Interviewer: What stands out at this site on the archaeal alpha-galactosidase NEW3 domain-containing protein?

Designer: A glutamate on a strand, its charge right beside a patch of hydrophobic side chains. The structures here, and every gain, loss or tie in binding, are computed rather than measured.

Interviewer: The target sequence is: MGVLDGLLGKGEEAAAVPGLPFNISTSLRPVRLNARKESSLEVLVAVKNVTDSQIMVSVSAEVPPSLGFENLGITRIKEIRIGELPAKKEKTVSFSVSSSSQTPAGVYSILIVVSHHYRDYSHVQNYAKKTVEIRAV

The starting binder, a 70-residue helical miniprotein, is: NIPILSLPEQKAVARRARAISDRLLDARRKSTDPAERERLKEAWEDLFISFLLFRAAQGAIVLEELEADQ

Co-folded model of the target and the binder:
């Protein structure tokens, strides 16, 4: 196993953003989709609370038109509410991204947004974004 | 500062945001100019973030949920 992050299908490691209470890391499993046929992969999003306090977080993702979170490509935005993330703990969530017979070969950008909430999910204190590229071959 | 909209108005915003997002991504896929590709990516990211903030402020409904509900 290589020791280089991101080499074997792991996504970009996110650098800590000053003032944010969390870090984002992404990876793919498997590393590629099939073009022009039904296939899927998991986008794994790890969110680590880097503070001494519990935080409330959510993770949202958007896929481009040729991909979907379901086989038919109908669902292009998905939100996972992590809830309370204890101090110094990490939670990994996954988004199942699908291709279809209508998916051309190419590179597709998936946008991930992790939000830090206060009181409830209608209040956003901070957020960070991360783009993940997925190849369909 | 965003007023609370009716459900039909929220659905209209979501459909418009999705349409714009699709056009930005399509334009980016077709562009061979690295600077233009970066500008289109940034516009796409800004749009999605604005939509998420809008949705949060409305107490609100994910895009797929709005379309499913008619």

Take the binder mutant S21→K/F48→R. S21 hydrogen-bonds to that glutamate, target E62, while F48 rests on target S60, A61, E62, I77, L111 and V113. Tell me if the edits compromise binding.

Designer: Yes, severely, by prediction, and no reliable pose emerges. Arginine probably puts a charge into a largely hydrophobic patch, though the lysine may share the blame.

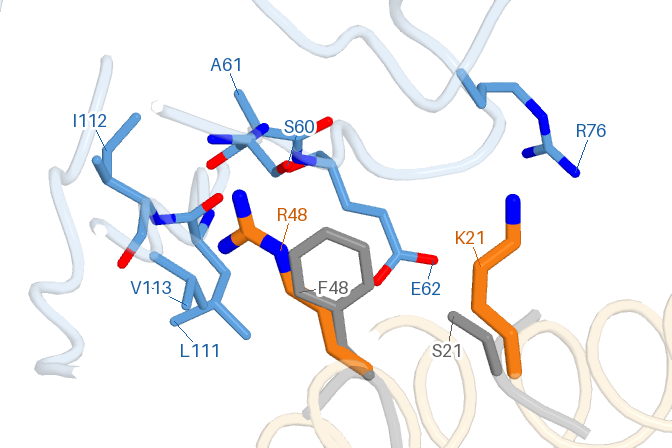
F48→R/S21→K laid onto the earlier pose near target E62, L111 and V113, with old side chains gray, new ones orange and target residues blue. The close-ups each come from a single predicted structure, whose polar contacts are dashed; the text counts only contacts that most of the models share.

Interviewer: In D22→M/K41→Q, binder D22 touches target P65 and forms a salt bridge with R76, and binder K41 lies against target T131. Improvement or regression?

Designer: A predicted regression, with the binder's placement uncertain. Methionine cannot form that salt bridge, which may account for it, but the edits are not separated.

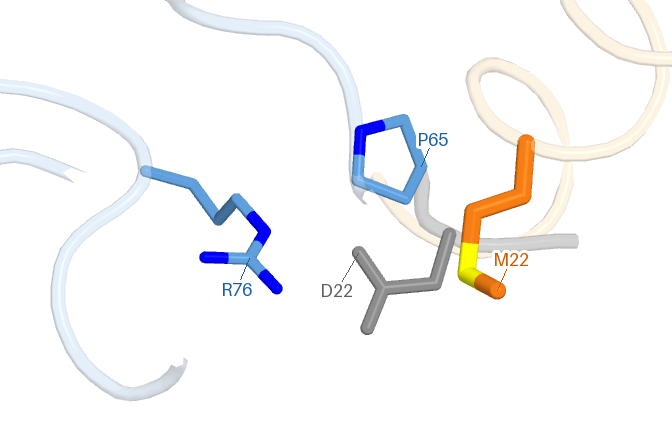
D22→M with target P65 and R76.

Interviewer: What about L25→F/S31→T? Binder L25 covers target P64 and P65, while S31, in a loop, has no lasting contact. More or less avid binding?

Designer: More avid, as modelled, so both edits carry forward. F25 keeps the prolines and reaches target Y108, while T31 makes no stable contact. Aromatic rings stack well against proline, making F25 the likelier contributor, though that is unproven.

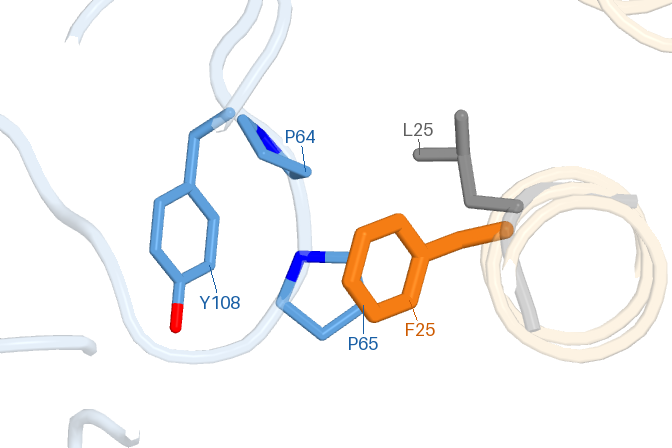
L25→F, the old binder laid onto the new pose, with target P64, P65 and Y108.

Interviewer: F48→D alone changes the binder's ring over target I77, L111 and V113. Does it bind more tightly than the best design so far?

Designer: No, far less tightly in the prediction, and it finds no dependable pose. Aspartate presumably leaves the hydrophobic patch uncovered and brings a negative charge near target E62.

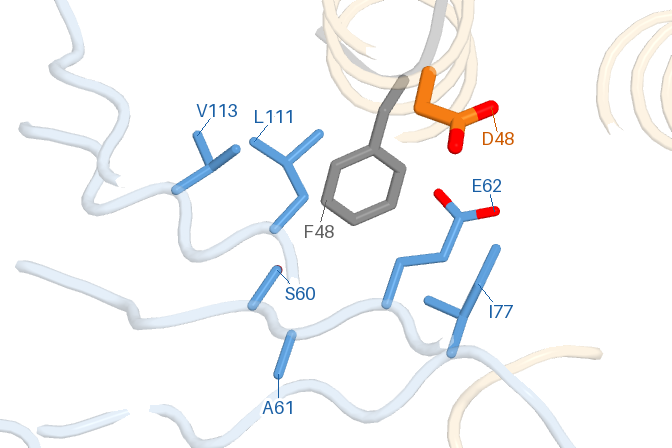
F48→D with target E62, I77, L111 and V113.

Interviewer: In R28→L/L52→Y, binder R28 hydrogen-bonds to target S109, and L52 sits on target S60 and V113. Does binding suffer?

Designer: It is predicted to. L28 has no steady partner. Y52 keeps the old contacts, hydrogen-bonds to target S58 and S115 and touches V124, but the binder shifts and its K41 leaves target T131. Extra contacts evidently need not repay a lost hydrogen bond or a changed fit.

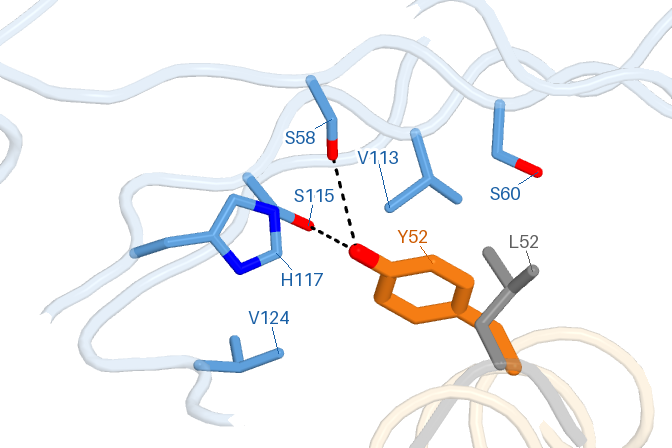
L52→Y with target S58, S60, V113, S115 and V124.

Interviewer: F48→K/L52→T alters the two binder residues that share target S60 and V113. Is that a step forward or back?

Designer: A long step back, computationally, with no trustworthy pose. A charge at 48 and a smaller, more polar residue at 52 probably strip away hydrophobic cover.

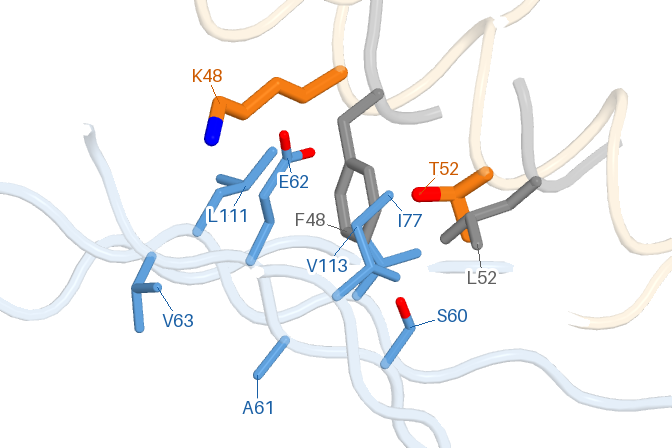
F48→K/L52→T with target S60, E62, I77, L111 and V113.

Interviewer: And F48→M, at that same patch running from target S60 to V113? Is it less or more avid?

Designer: Less avid, by prediction, though the drop is milder than with charged replacements. The pose moves, and M48 keeps target E62, I77 and L111 but loses S60, A61 and V113. Being hydrophobic seems insufficient without the ring's breadth.

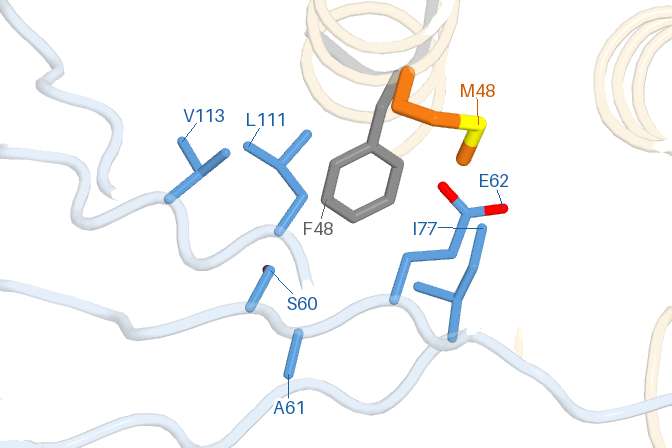
F48→M with target S60, A61, E62, I77, L111 and V113.

Interviewer: In I20→T/E64→L, binder I20 only grazes target V3, as binder E64 does target K78. Is binding tighter?

Designer: No, it is computed to be looser. T20 has no regular contact, and L64 brushes target I77 and E79. The binder shifts and its W44 loses a hydrogen bond to target E62, so peripheral edits may disturb the center.

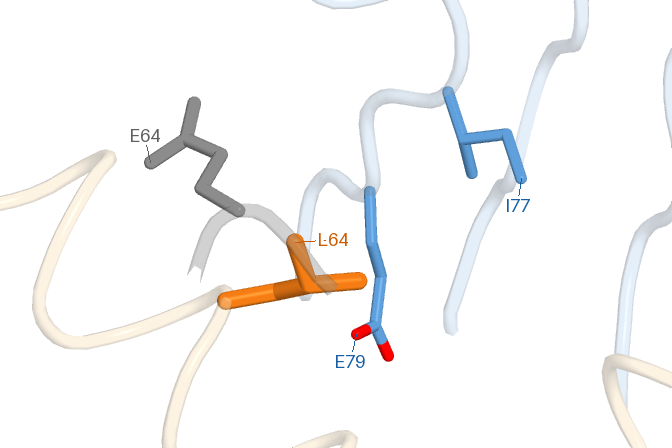
E64→L, the old binder laid onto the new pose, with target I77 and E79.

Interviewer: F25→I/K41→H changes the binder's contacts with target P64, P65 and Y108, and with T131. Tell me if that weakens binding.

Designer: Sharply, the prediction says, leaving the pose unresolved. Branched isoleucine may cover the prolines poorly, but histidine could also be responsible.

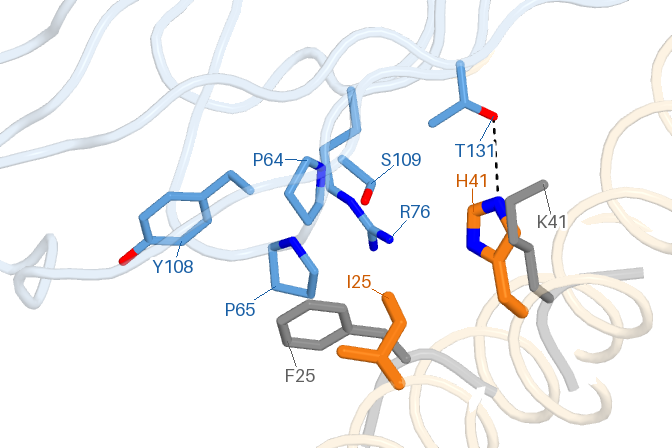
F25→I/K41→H with target P64, P65, Y108 and T131.

Interviewer: Binder A57, in the second helix, hardly touches target S122. Is A57→P an improvement or a regression?

Designer: A large predicted improvement, and it joins the best design so far. P57 itself still only skims S122. However, binder A56 gains a backbone hydrogen bond to that serine, and binder E64 and E67 settle against target K78 and R76. Proline's constrained backbone may shape the helix end and position what follows.

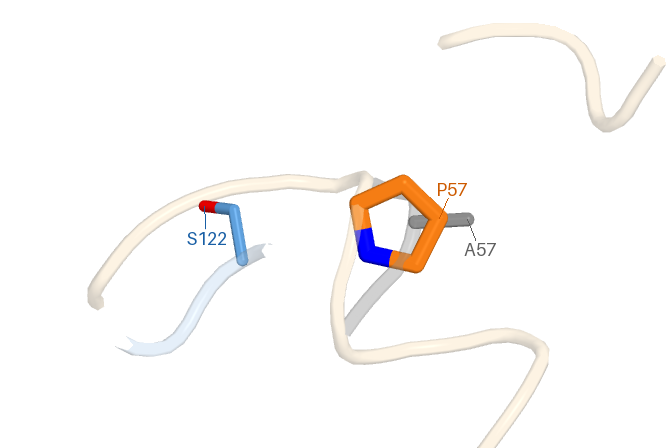
A57→P with target S122.

Interviewer: Binder R55 forms a salt bridge with target E79 but also lies near the positive R81. Is R55→Y more or less avid?

Designer: Much less avid, as modelled, with no credible pose. Tyrosine removes any repulsion from R81, but the salt bridge apparently matters more.

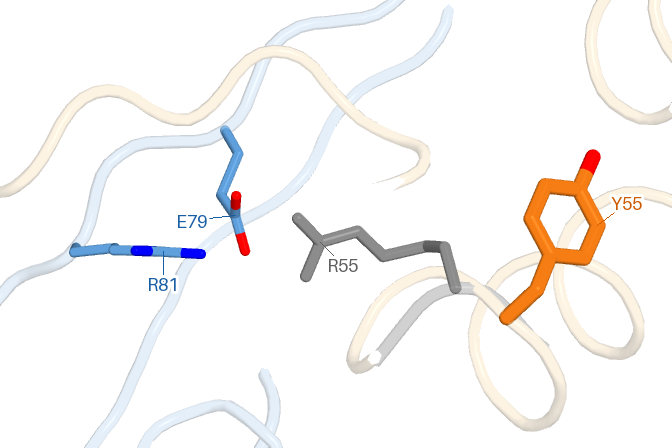
R55→Y laid onto the earlier pose, with target E79 and R81.

Interviewer: Binder F25 now rests on target P64 and P65. Does F25→S hold on more tightly?

Designer: No, a weaker hold is predicted. S25 touches only P65, and elsewhere binder A56 loses its bond to target S122 and binder L63 leaves target E79. Serine is probably too small to cover both prolines.

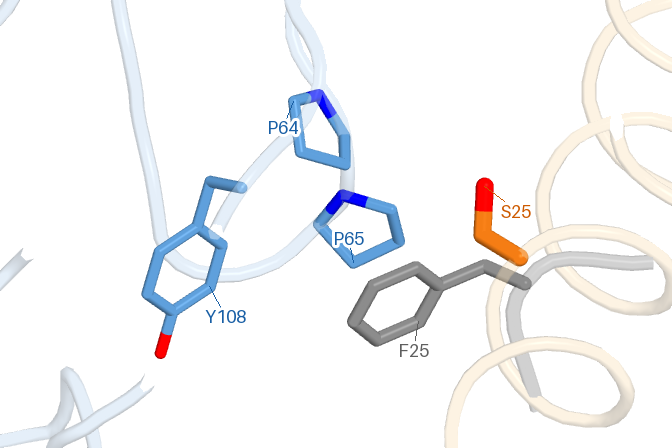
F25→S with target P64, P65 and Y108.

Interviewer: Consider R18→F/R55→K. Binder R18 hydrogen-bonds to the backbone of target I74 and lies against R76 despite their like charges, while R55 pairs with target E79. Is binding compromised?

Designer: Yes, in the prediction. F18 touches target I77 instead, and K55 keeps the salt bridge. Binder A56, L63 and E64 lose contacts with target S122, E79 and K78. Losing the hydrogen bond to I74 may contribute, as may lysine's shorter reach.

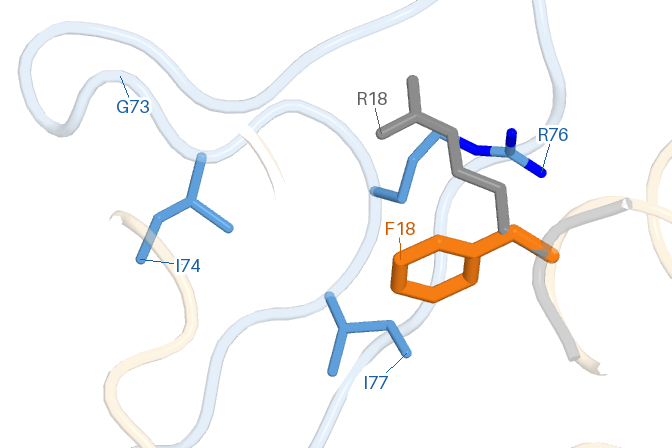
R18→F with target I74, R76 and I77.

Interviewer: P57→K changes the binder proline that skims target S122. Better or worse than the best design so far?

Designer: Far worse, by prediction. K57 skims S122 too, but binder A56's hydrogen bond to it disappears, along with binder E64's contact with target K78. With alanine and lysine both trailing proline, backbone shape looks like what matters here.

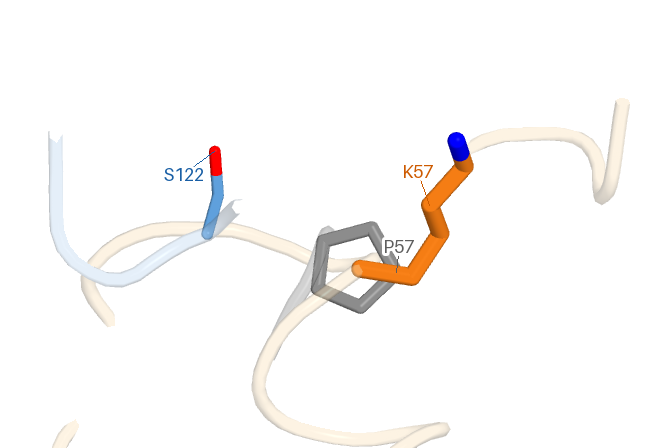
P57→K with target S122.

Interviewer: In R18→Y/I49→F, binder R18 meets target I74 and R76, and I49 lies on target Y127 and K129. Less or more avid?

Designer: Much less avid, computationally, and the pose is in doubt. Both mutants with a ring at 18 lose ground, hinting that arginine suits that loop, but F49 might also crowd its neighbors.

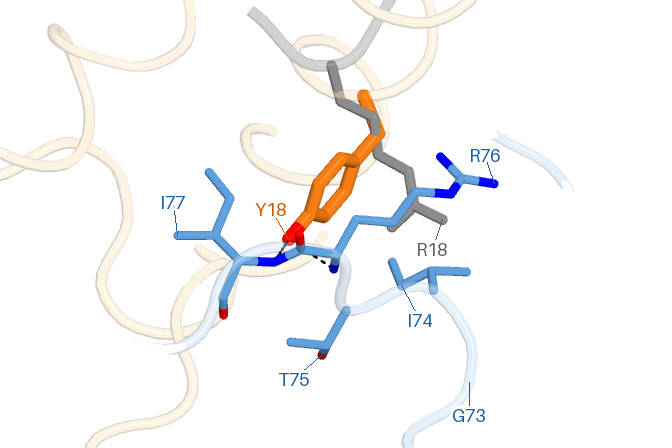
R18→Y with target I74, T75, R76 and I77.

Interviewer: In A17→K/V62→K, binder A17 has no consistent contact, and binder V62 just brushes target E79. Does this mutant bind more tightly?

Designer: Yes, it is predicted to, and both edits stay. K17 forms a salt bridge with target E62, while binder K62 still only brushes E79 and binder E67 loses its packing against target R76. The new charge pair is the plausible cause, though it is not tested alone.

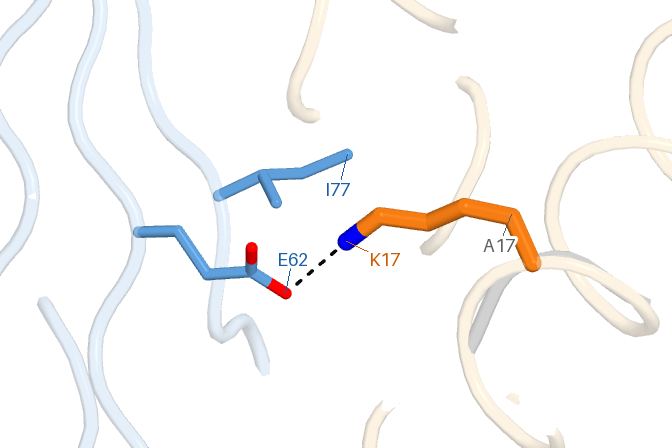
A17→K with target E62 and I77.

Interviewer: Which design comes out best overall?

Designer: That one, carrying A17→K/L25→F/S31→T/A57→P/V62→K. It is predicted to bind far better than the start, with a confidently modelled interface.

Its sequence is: NIPILSLPEQKAVARRKRAISDRLFDARRKTTDPAERERLKEAWEDLFISFLLFRAPQGAIKLEELEADQ

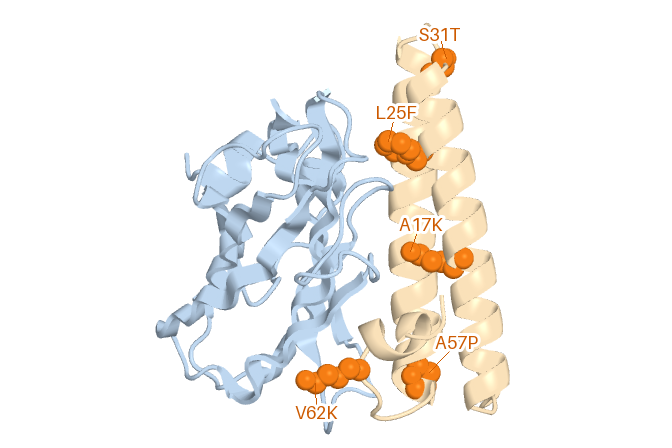
The final complex, target pale blue and binder pale orange, with side chains that differ from the start as orange spheres.

Interviewer: So what does this target want from a binder?

Designer: The predictions favor a broad hydrophobic ring at binder position 48, over target I77, L111 and V113, flanked by W44, I49 and L52, and another ring at 25 over the target's prolines. Around these they favor matched polar groups: binder K17, S21 and W44 to target E62, binder D22 to target R76, binder R18 to the target's I74 backbone, and binder R55 to target E79. Proline is preferred at binder 57, apparently for its shape.

They disfavor charge or methionine at binder 48, serine at 25, tyrosine at 55 and lysine at 57. Rings at 18 also look unpromising, though that rests only on paired edits.